Scientist: What is the target?

Colleague: Methionine--tRNA ligase from Candidatus Kaiserbacteria bacterium RIFCSPLOWO2_01_FULL_51_21, possibly just one domain. The site combines an exposed strand, short helices and neighbouring loops. Every structure and binding outcome here is computed; none is measured.

Scientist: The target sequence is: MEQEKKDLITLEDFKKVDLRIGTIRTAELVPNTDKLLRLLVDLGEEEPRQIIAGIAPFIPDPATLVGTQCVFVANMAPRELRGLVSSGMLLAARTKDGVFAFLRPTAELPVGTRLT

The starting minibinder, 93 residues long, is our first reference: MVEKFVKILKEVSTDNPKKAAEDMFEKLLELKEVKSAELREARPGKYVIKVELKDGSRYVFGAMYVTDDGKLYLMLAPMDAKTKVSRYRMIER

Structure prediction before any mutation:
Amino acid sequence: MEQEKKDLITLEDFKKVDLRIGTIRTAELVPNTDKLLRLLVDLGEEEPRQIIAGIAPFIPDPATLVGTQCVFVANMAPRELRGLVSSGMLLAARTKDGVFAFLRPTAELPVGTRLT
Amino acid sequence: MVEKFVKILKEVSTDNPKKAAEDMFEKLLELKEVKSAELREARPGKYVIKVELKDGSRYVFGAMYVTDDGKLYLMLAPMDAKTKVSRYRMIER
């Protein structure tokens, strides 16, 4: 597996990405799929958002995600996955030697806190 | 202890989720640190082993075949809600 080299960006480019702390309010397997979790994510907005993440095989029980603060991209263009609309992106990491991890704040933060 | 658990994932030689789960279950029960372990089928094609160690810490192993990409996923995670890190292995065919 090779990592793709990426071009340099400007600060203006980076500021286009809206990174926020969100709290997972619900998490469940998308019916008839093996990999997709449907998350309702509180980003400090009037209502939680639906975000679809292909992480089920790495999670022992989706219910254990409830209450977890993670980092999300809040301004991804909506996309359709298996007939469901995903309005954001969960950030997570996998290593070549078999570690899966979320990116989490070192301290509890207000929901919707923007990263700078 | 995590190294012993990761070794158990690495030693699986089958792509069958039930057989993989049974293999891991047997190896877990052989560890002196393990107080108890319980194997169950959480849903069709997904097997889960809940492990309690003598020091009170708890872990989950999982085995799940994903038909869409043709891989058996093995995973290991602590049950502590504060720790959101898992170890995994993928086995093809």

What does changing binder tyrosine 88 to phenylalanine do?

Colleague: Predicted affinity holds steady, so the reference stays. In the binder's fifth strand, either ring lies against target Phe58, Arg94, Gly98, Val99 and Phe100. The hydroxyl's hydrogen bond to the target's Thr95 backbone disappears, apparently at little cost.

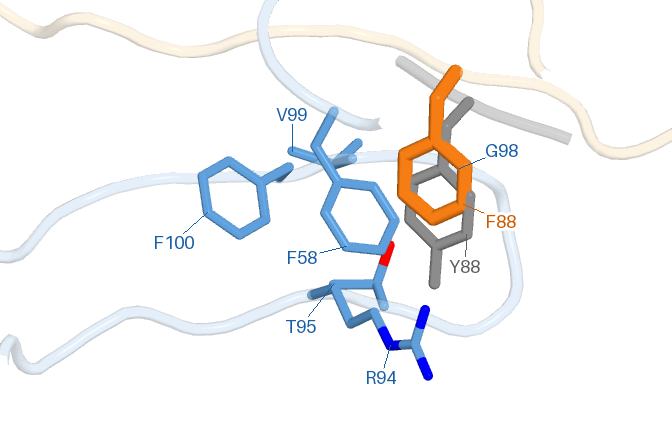
Tyrosine 88 to phenylalanine near target Phe58, Arg94 and Phe100, with the old side chain gray, the new orange and target residues blue. The close-ups each come from a single predicted structure, whose polar contacts are dashed; some don't hold up in repeat predictions, and the text doesn't count them.

Scientist: And tyrosine 65 to phenylalanine, in the third strand?

Colleague: That design is predicted to bind much worse, with no reliable placement on the target. Tyr65 only grazes target Asp34, so its contacts don't explain the loss.

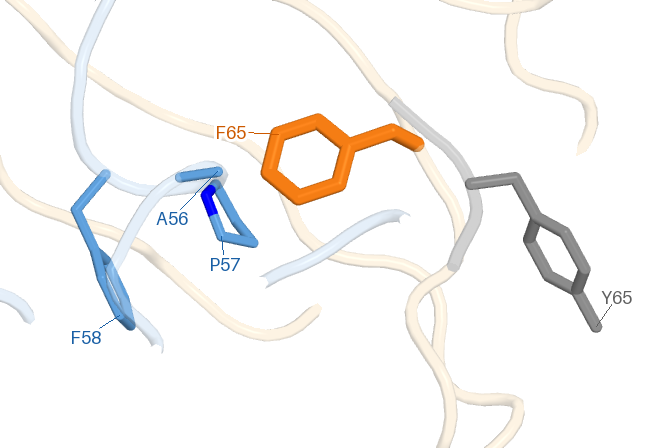
Tyrosine 65 to phenylalanine, overlaid on the reference pose near target Ala56, Pro57 and Phe58.

Scientist: What about methionine 75 to glutamate, in the fourth strand?

Colleague: Predicted affinity falls sharply, and the binder's position becomes uncertain. Met75 rests on target Pro60, and burying a charge against that nonpolar ring is probably costly.

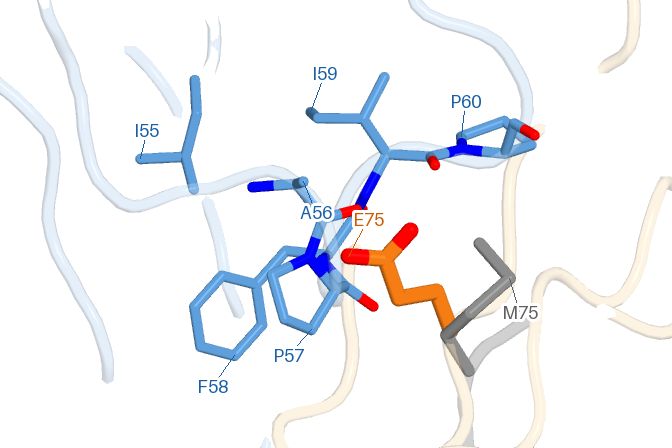
Methionine 75 to glutamate, overlaid on the reference pose near target Phe58 and Pro60.

Scientist: Back in the third strand, methionine 64 to lysine?

Colleague: It is predicted to destabilize the complex. Met64 sits against target Asp34 and Pro57, whereas lysine hydrogen-bonds to the Asp34 backbone and leaves the proline. Despite new contacts elsewhere, the lost nonpolar cover seems to matter more.

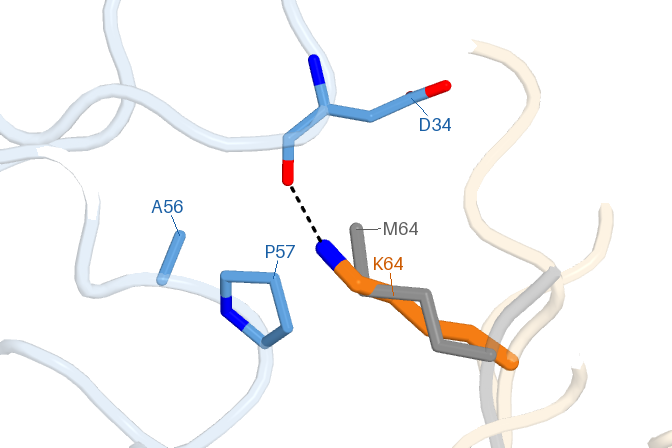
Methionine 64 to lysine beside target Asp34 and Pro57.

Scientist: How does lysine 84 to leucine fare, in the fifth strand?

Colleague: It is predicted to bind better and becomes the reference. Lysine hydrogen-bonds to the target's Thr64 backbone and touches Thr68, Phe102 and Arg104. Leucine gives up that bond and Arg104 but nestles among Thr64, Leu65, Thr68 and Phe102, a patch that appears to suit a compact hydrophobic group. Binder Met75 also gains contact with target Phe58.

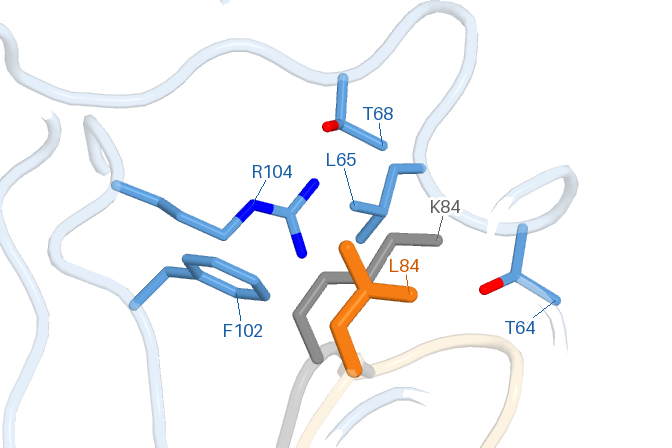
Lysine 84 to leucine among target Thr64, Leu65, Thr68 and Phe102.

Scientist: Suppose we pair lysine 50 to leucine with phenylalanine 61 to tyrosine?

Colleague: Predicted affinity falls steeply, and no dependable pose emerges. Lys50, in the second strand, loses its salt bridge to target Asp61, while Phe61, in the third, only brushes target Pro60 to begin with. Either replacement could be responsible.

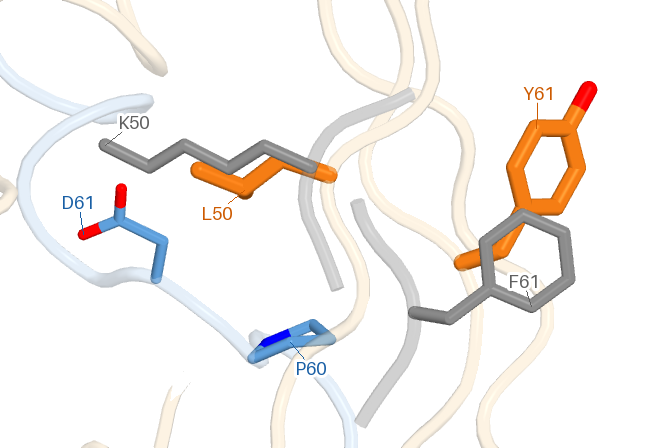
Lysine 50 to leucine and phenylalanine 61 to tyrosine, overlaid on the reference pose near target Pro60 and Asp61.

Scientist: What happens with leucine 84 to tyrosine?

Colleague: The design is predicted to bind far worse, without a trustworthy pose. A large, rigid ring may not fit between target Thr64, Leu65, Thr68 and Phe102, where leucine and flexible lysine both find room.

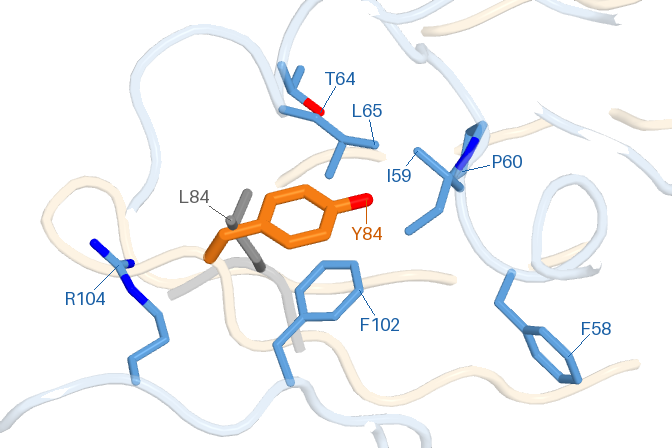
Leucine 84 to tyrosine near target Thr64, Leu65 and Phe102.

Scientist: And tyrosine 88 to phenylalanine, now with Leu84 present?

Colleague: Predicted affinity is essentially unchanged, and we keep tyrosine. Here it hydrogen-bonds to target Arg94, while phenylalanine simply leans on that residue. Both keep the backbone bond to target Gly98, and the hydroxyl again looks dispensable.

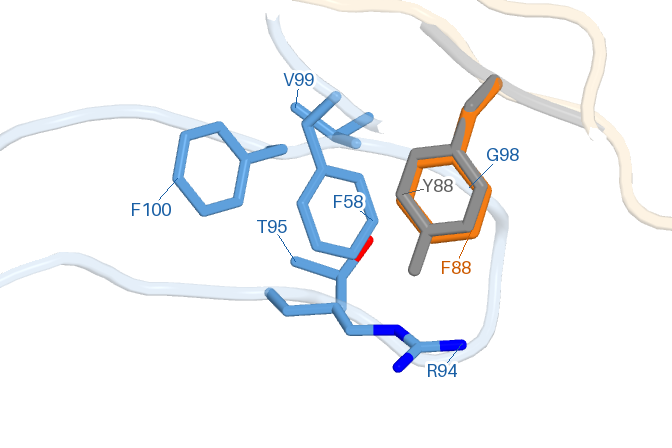
Tyrosine 88 to phenylalanine beside target Arg94, Gly98 and Phe100.

Scientist: Along the same strand, serine 86 to phenylalanine?

Colleague: It is predicted to bind about equally well, so serine stays. Ser86 touches target Phe58 and hydrogen-bonds to its backbone. The ring loses those contacts but reaches target Ile59, Pro60, Phe100 and Phe102, which may compensate. Backbone pairing with Phe100 persists.

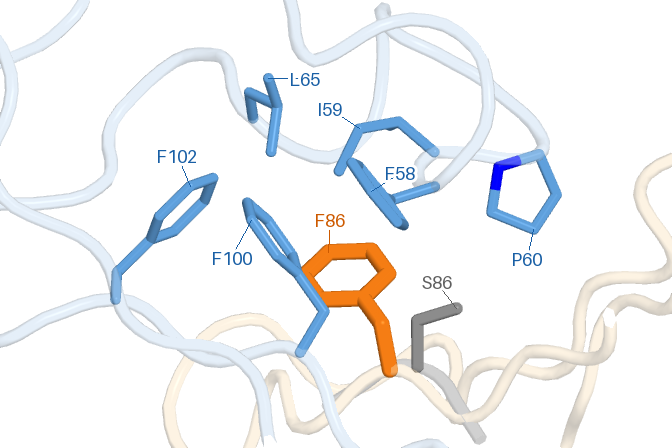
Serine 86 to phenylalanine among target Ile59, Pro60, Phe100 and Phe102.

Scientist: And serine 86 to leucine?

Colleague: Predicted affinity falls. Leucine also keeps the backbone pairing and forfeits the bond to target Phe58, but lies against only Ile59 and Phe100. That is perhaps too little packing to repay the lost bond.

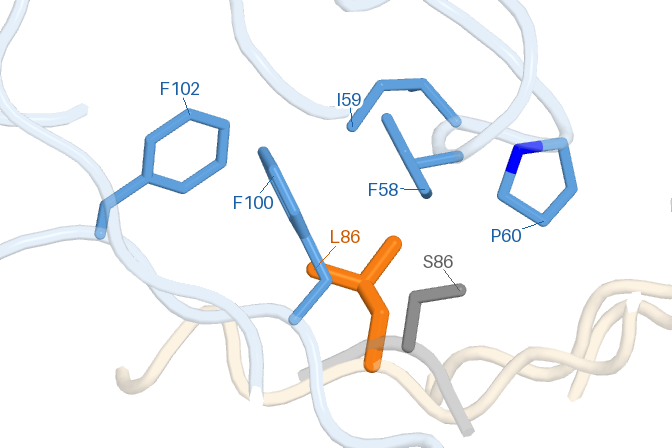
Serine 86 to leucine near target Phe58, Ile59 and Phe100.

Scientist: What does phenylalanine 61 to methionine do?

Colleague: It is predicted to destabilize the complex greatly. A glancing contact with target Pro60 gives way to no consistent contact, too small a change to explain the result. Phe61 might support the binder's own fold.

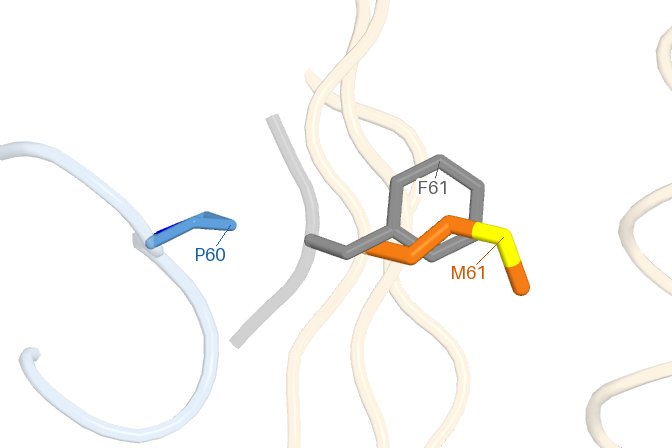
Phenylalanine 61 to methionine near target Pro60.

Scientist: How about lysine 46 to arginine, in the second strand?

Colleague: Predicted affinity rises, making this the reference. Lysine touches target Pro60 and hydrogen-bonds to its backbone. Arginine bonds to the backbones of Ala56, Ile59 and Pro60 and rests against Leu29. Its broad guanidinium group can serve several carbonyls at once, which likely helps.

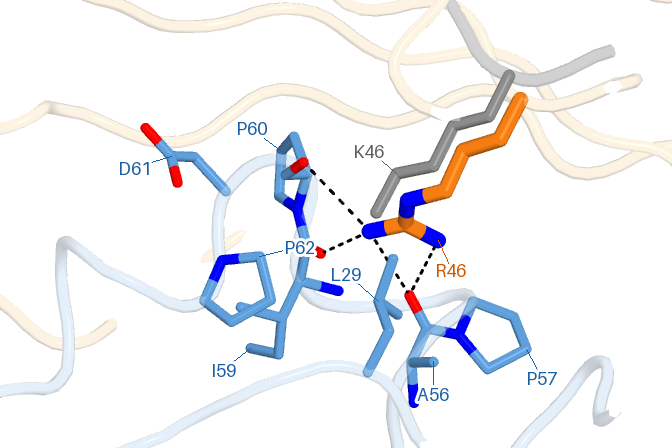
Lysine 46 to arginine near target Leu29, Ala56, Ile59 and Pro60.

Scientist: And tyrosine 88 to histidine?

Colleague: This design is predicted to bind much worse. Histidine still touches target Phe58, Gly98 and Val99 and adds a bond to the Gly98 backbone, but loses Arg94, Thr95 and Phe100. The smaller, more polar ring seems to fill the space poorly.

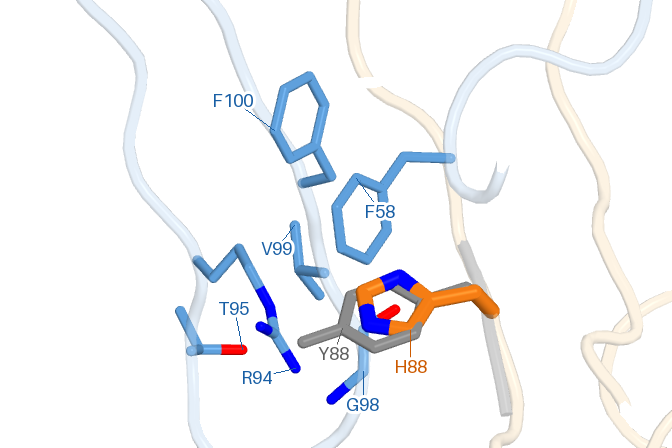
Tyrosine 88 to histidine among target Phe58, Arg94, Gly98 and Phe100.

Scientist: In the first strand, arginine 43 to phenylalanine?

Colleague: The replacement is predicted to destabilize the complex. Both side chains touch target Leu29, but only arginine hydrogen-bonds to the Val30 and Thr33 backbones, plausibly anchoring that loop. Binder Leu84 also loses its contact with target Thr68 and its backbone bond to Phe102.

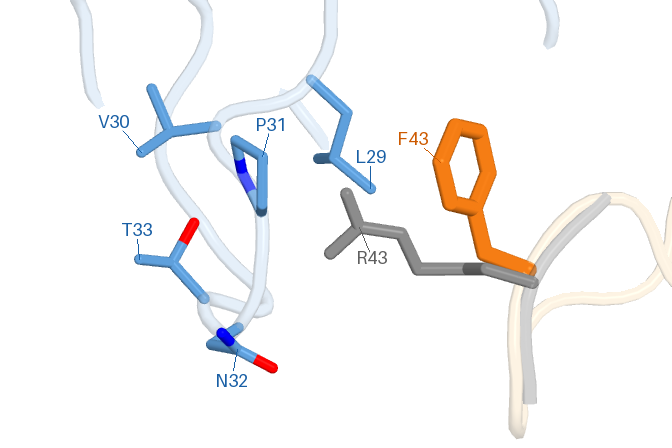
Arginine 43 to phenylalanine beside target Leu29, Val30 and Thr33.

Scientist: What about tyrosine 88 to serine?

Colleague: Predicted affinity falls a long way, and the docking becomes uncertain. Serine is presumably too short to replace the ring's packing against target Phe58, Arg94 and Phe100.

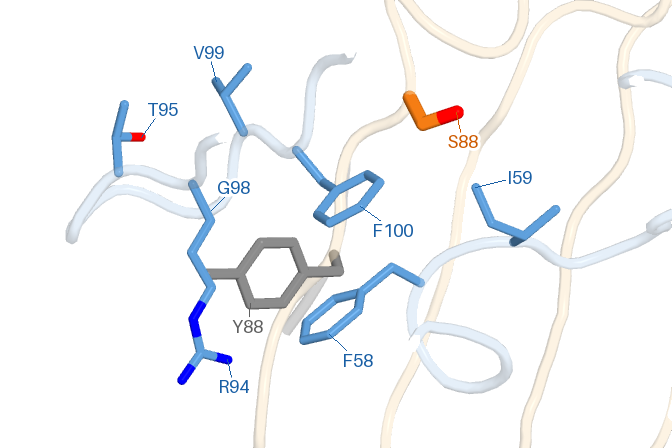
Tyrosine 88 to serine, overlaid on the reference pose near target Phe58, Arg94 and Phe100.

Scientist: And serine 86 to threonine together with tyrosine 88 to phenylalanine?

Colleague: The pair is predicted to bind far better and becomes the reference. Thr86 keeps serine's bonds to the target's Phe58 and Phe100 backbones and adds packing against Phe58. Phe88 retains the ring contacts without the Thr95 bond. Elsewhere, binder Asp68 gains a salt bridge to target Arg94, Met79 meets target Ile59, and Val66 and Thr67 shift along the target's Asp34 loop.

Threonine's methyl group and preference for strands may help. But it never appears alone, and Phe88 is neutral only in earlier references, so neither gets sole credit.

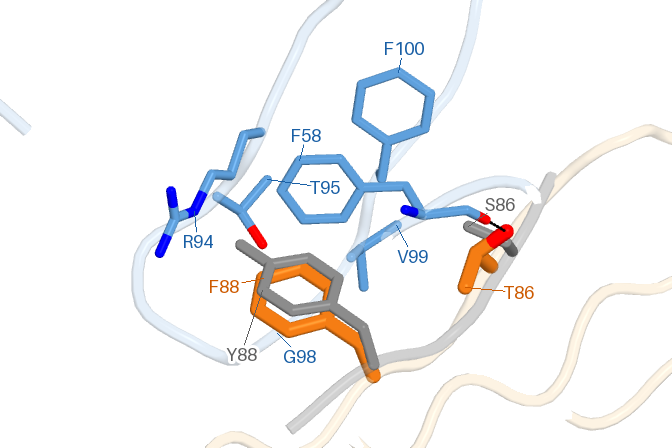
Serine 86 to threonine and tyrosine 88 to phenylalanine near target Phe58, Arg94 and Phe100.

Scientist: Which design is best overall?

Colleague: That one, carrying Arg46, Leu84, Thr86 and Phe88. It is predicted to bind far better than the start, with a confidently modelled interface.

Its sequence is: MVEKFVKILKEVSTDNPKKAAEDMFEKLLELKEVKSAELREARPGRYVIKVELKDGSRYVFGAMYVTDDGKLYLMLAPMDAKTLVTRFRMIER

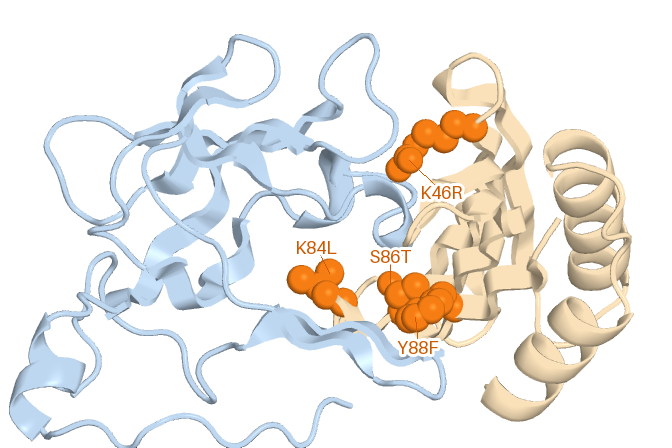
The final complex, with the target pale blue, the binder pale orange and side chains that differ from the start as orange spheres.

Scientist: So what does this target want from a binder?

Colleague: The predictions favor a strand that pairs with target Gly98 and Phe100. It should carry leucine at binder position 84, a small hydroxyl-bearing residue at 86 and a six-membered aromatic ring at 88, with threonine and phenylalanine the best combination seen. They also favor arginines at binder positions 43 and 46 to engage the target's backbone, and methionines at 64 and 75 over target Pro57 and Phe58.

They disfavor charges replacing those methionines, tyrosine at 84, leucine at 86, and histidine or serine at 88. Binder Lys50, which pairs with target Asp61, seems worth keeping, though it is never changed alone. So do Phe61 and Tyr65, where even mild replacements sharply lower predicted affinity although they hardly meet the target.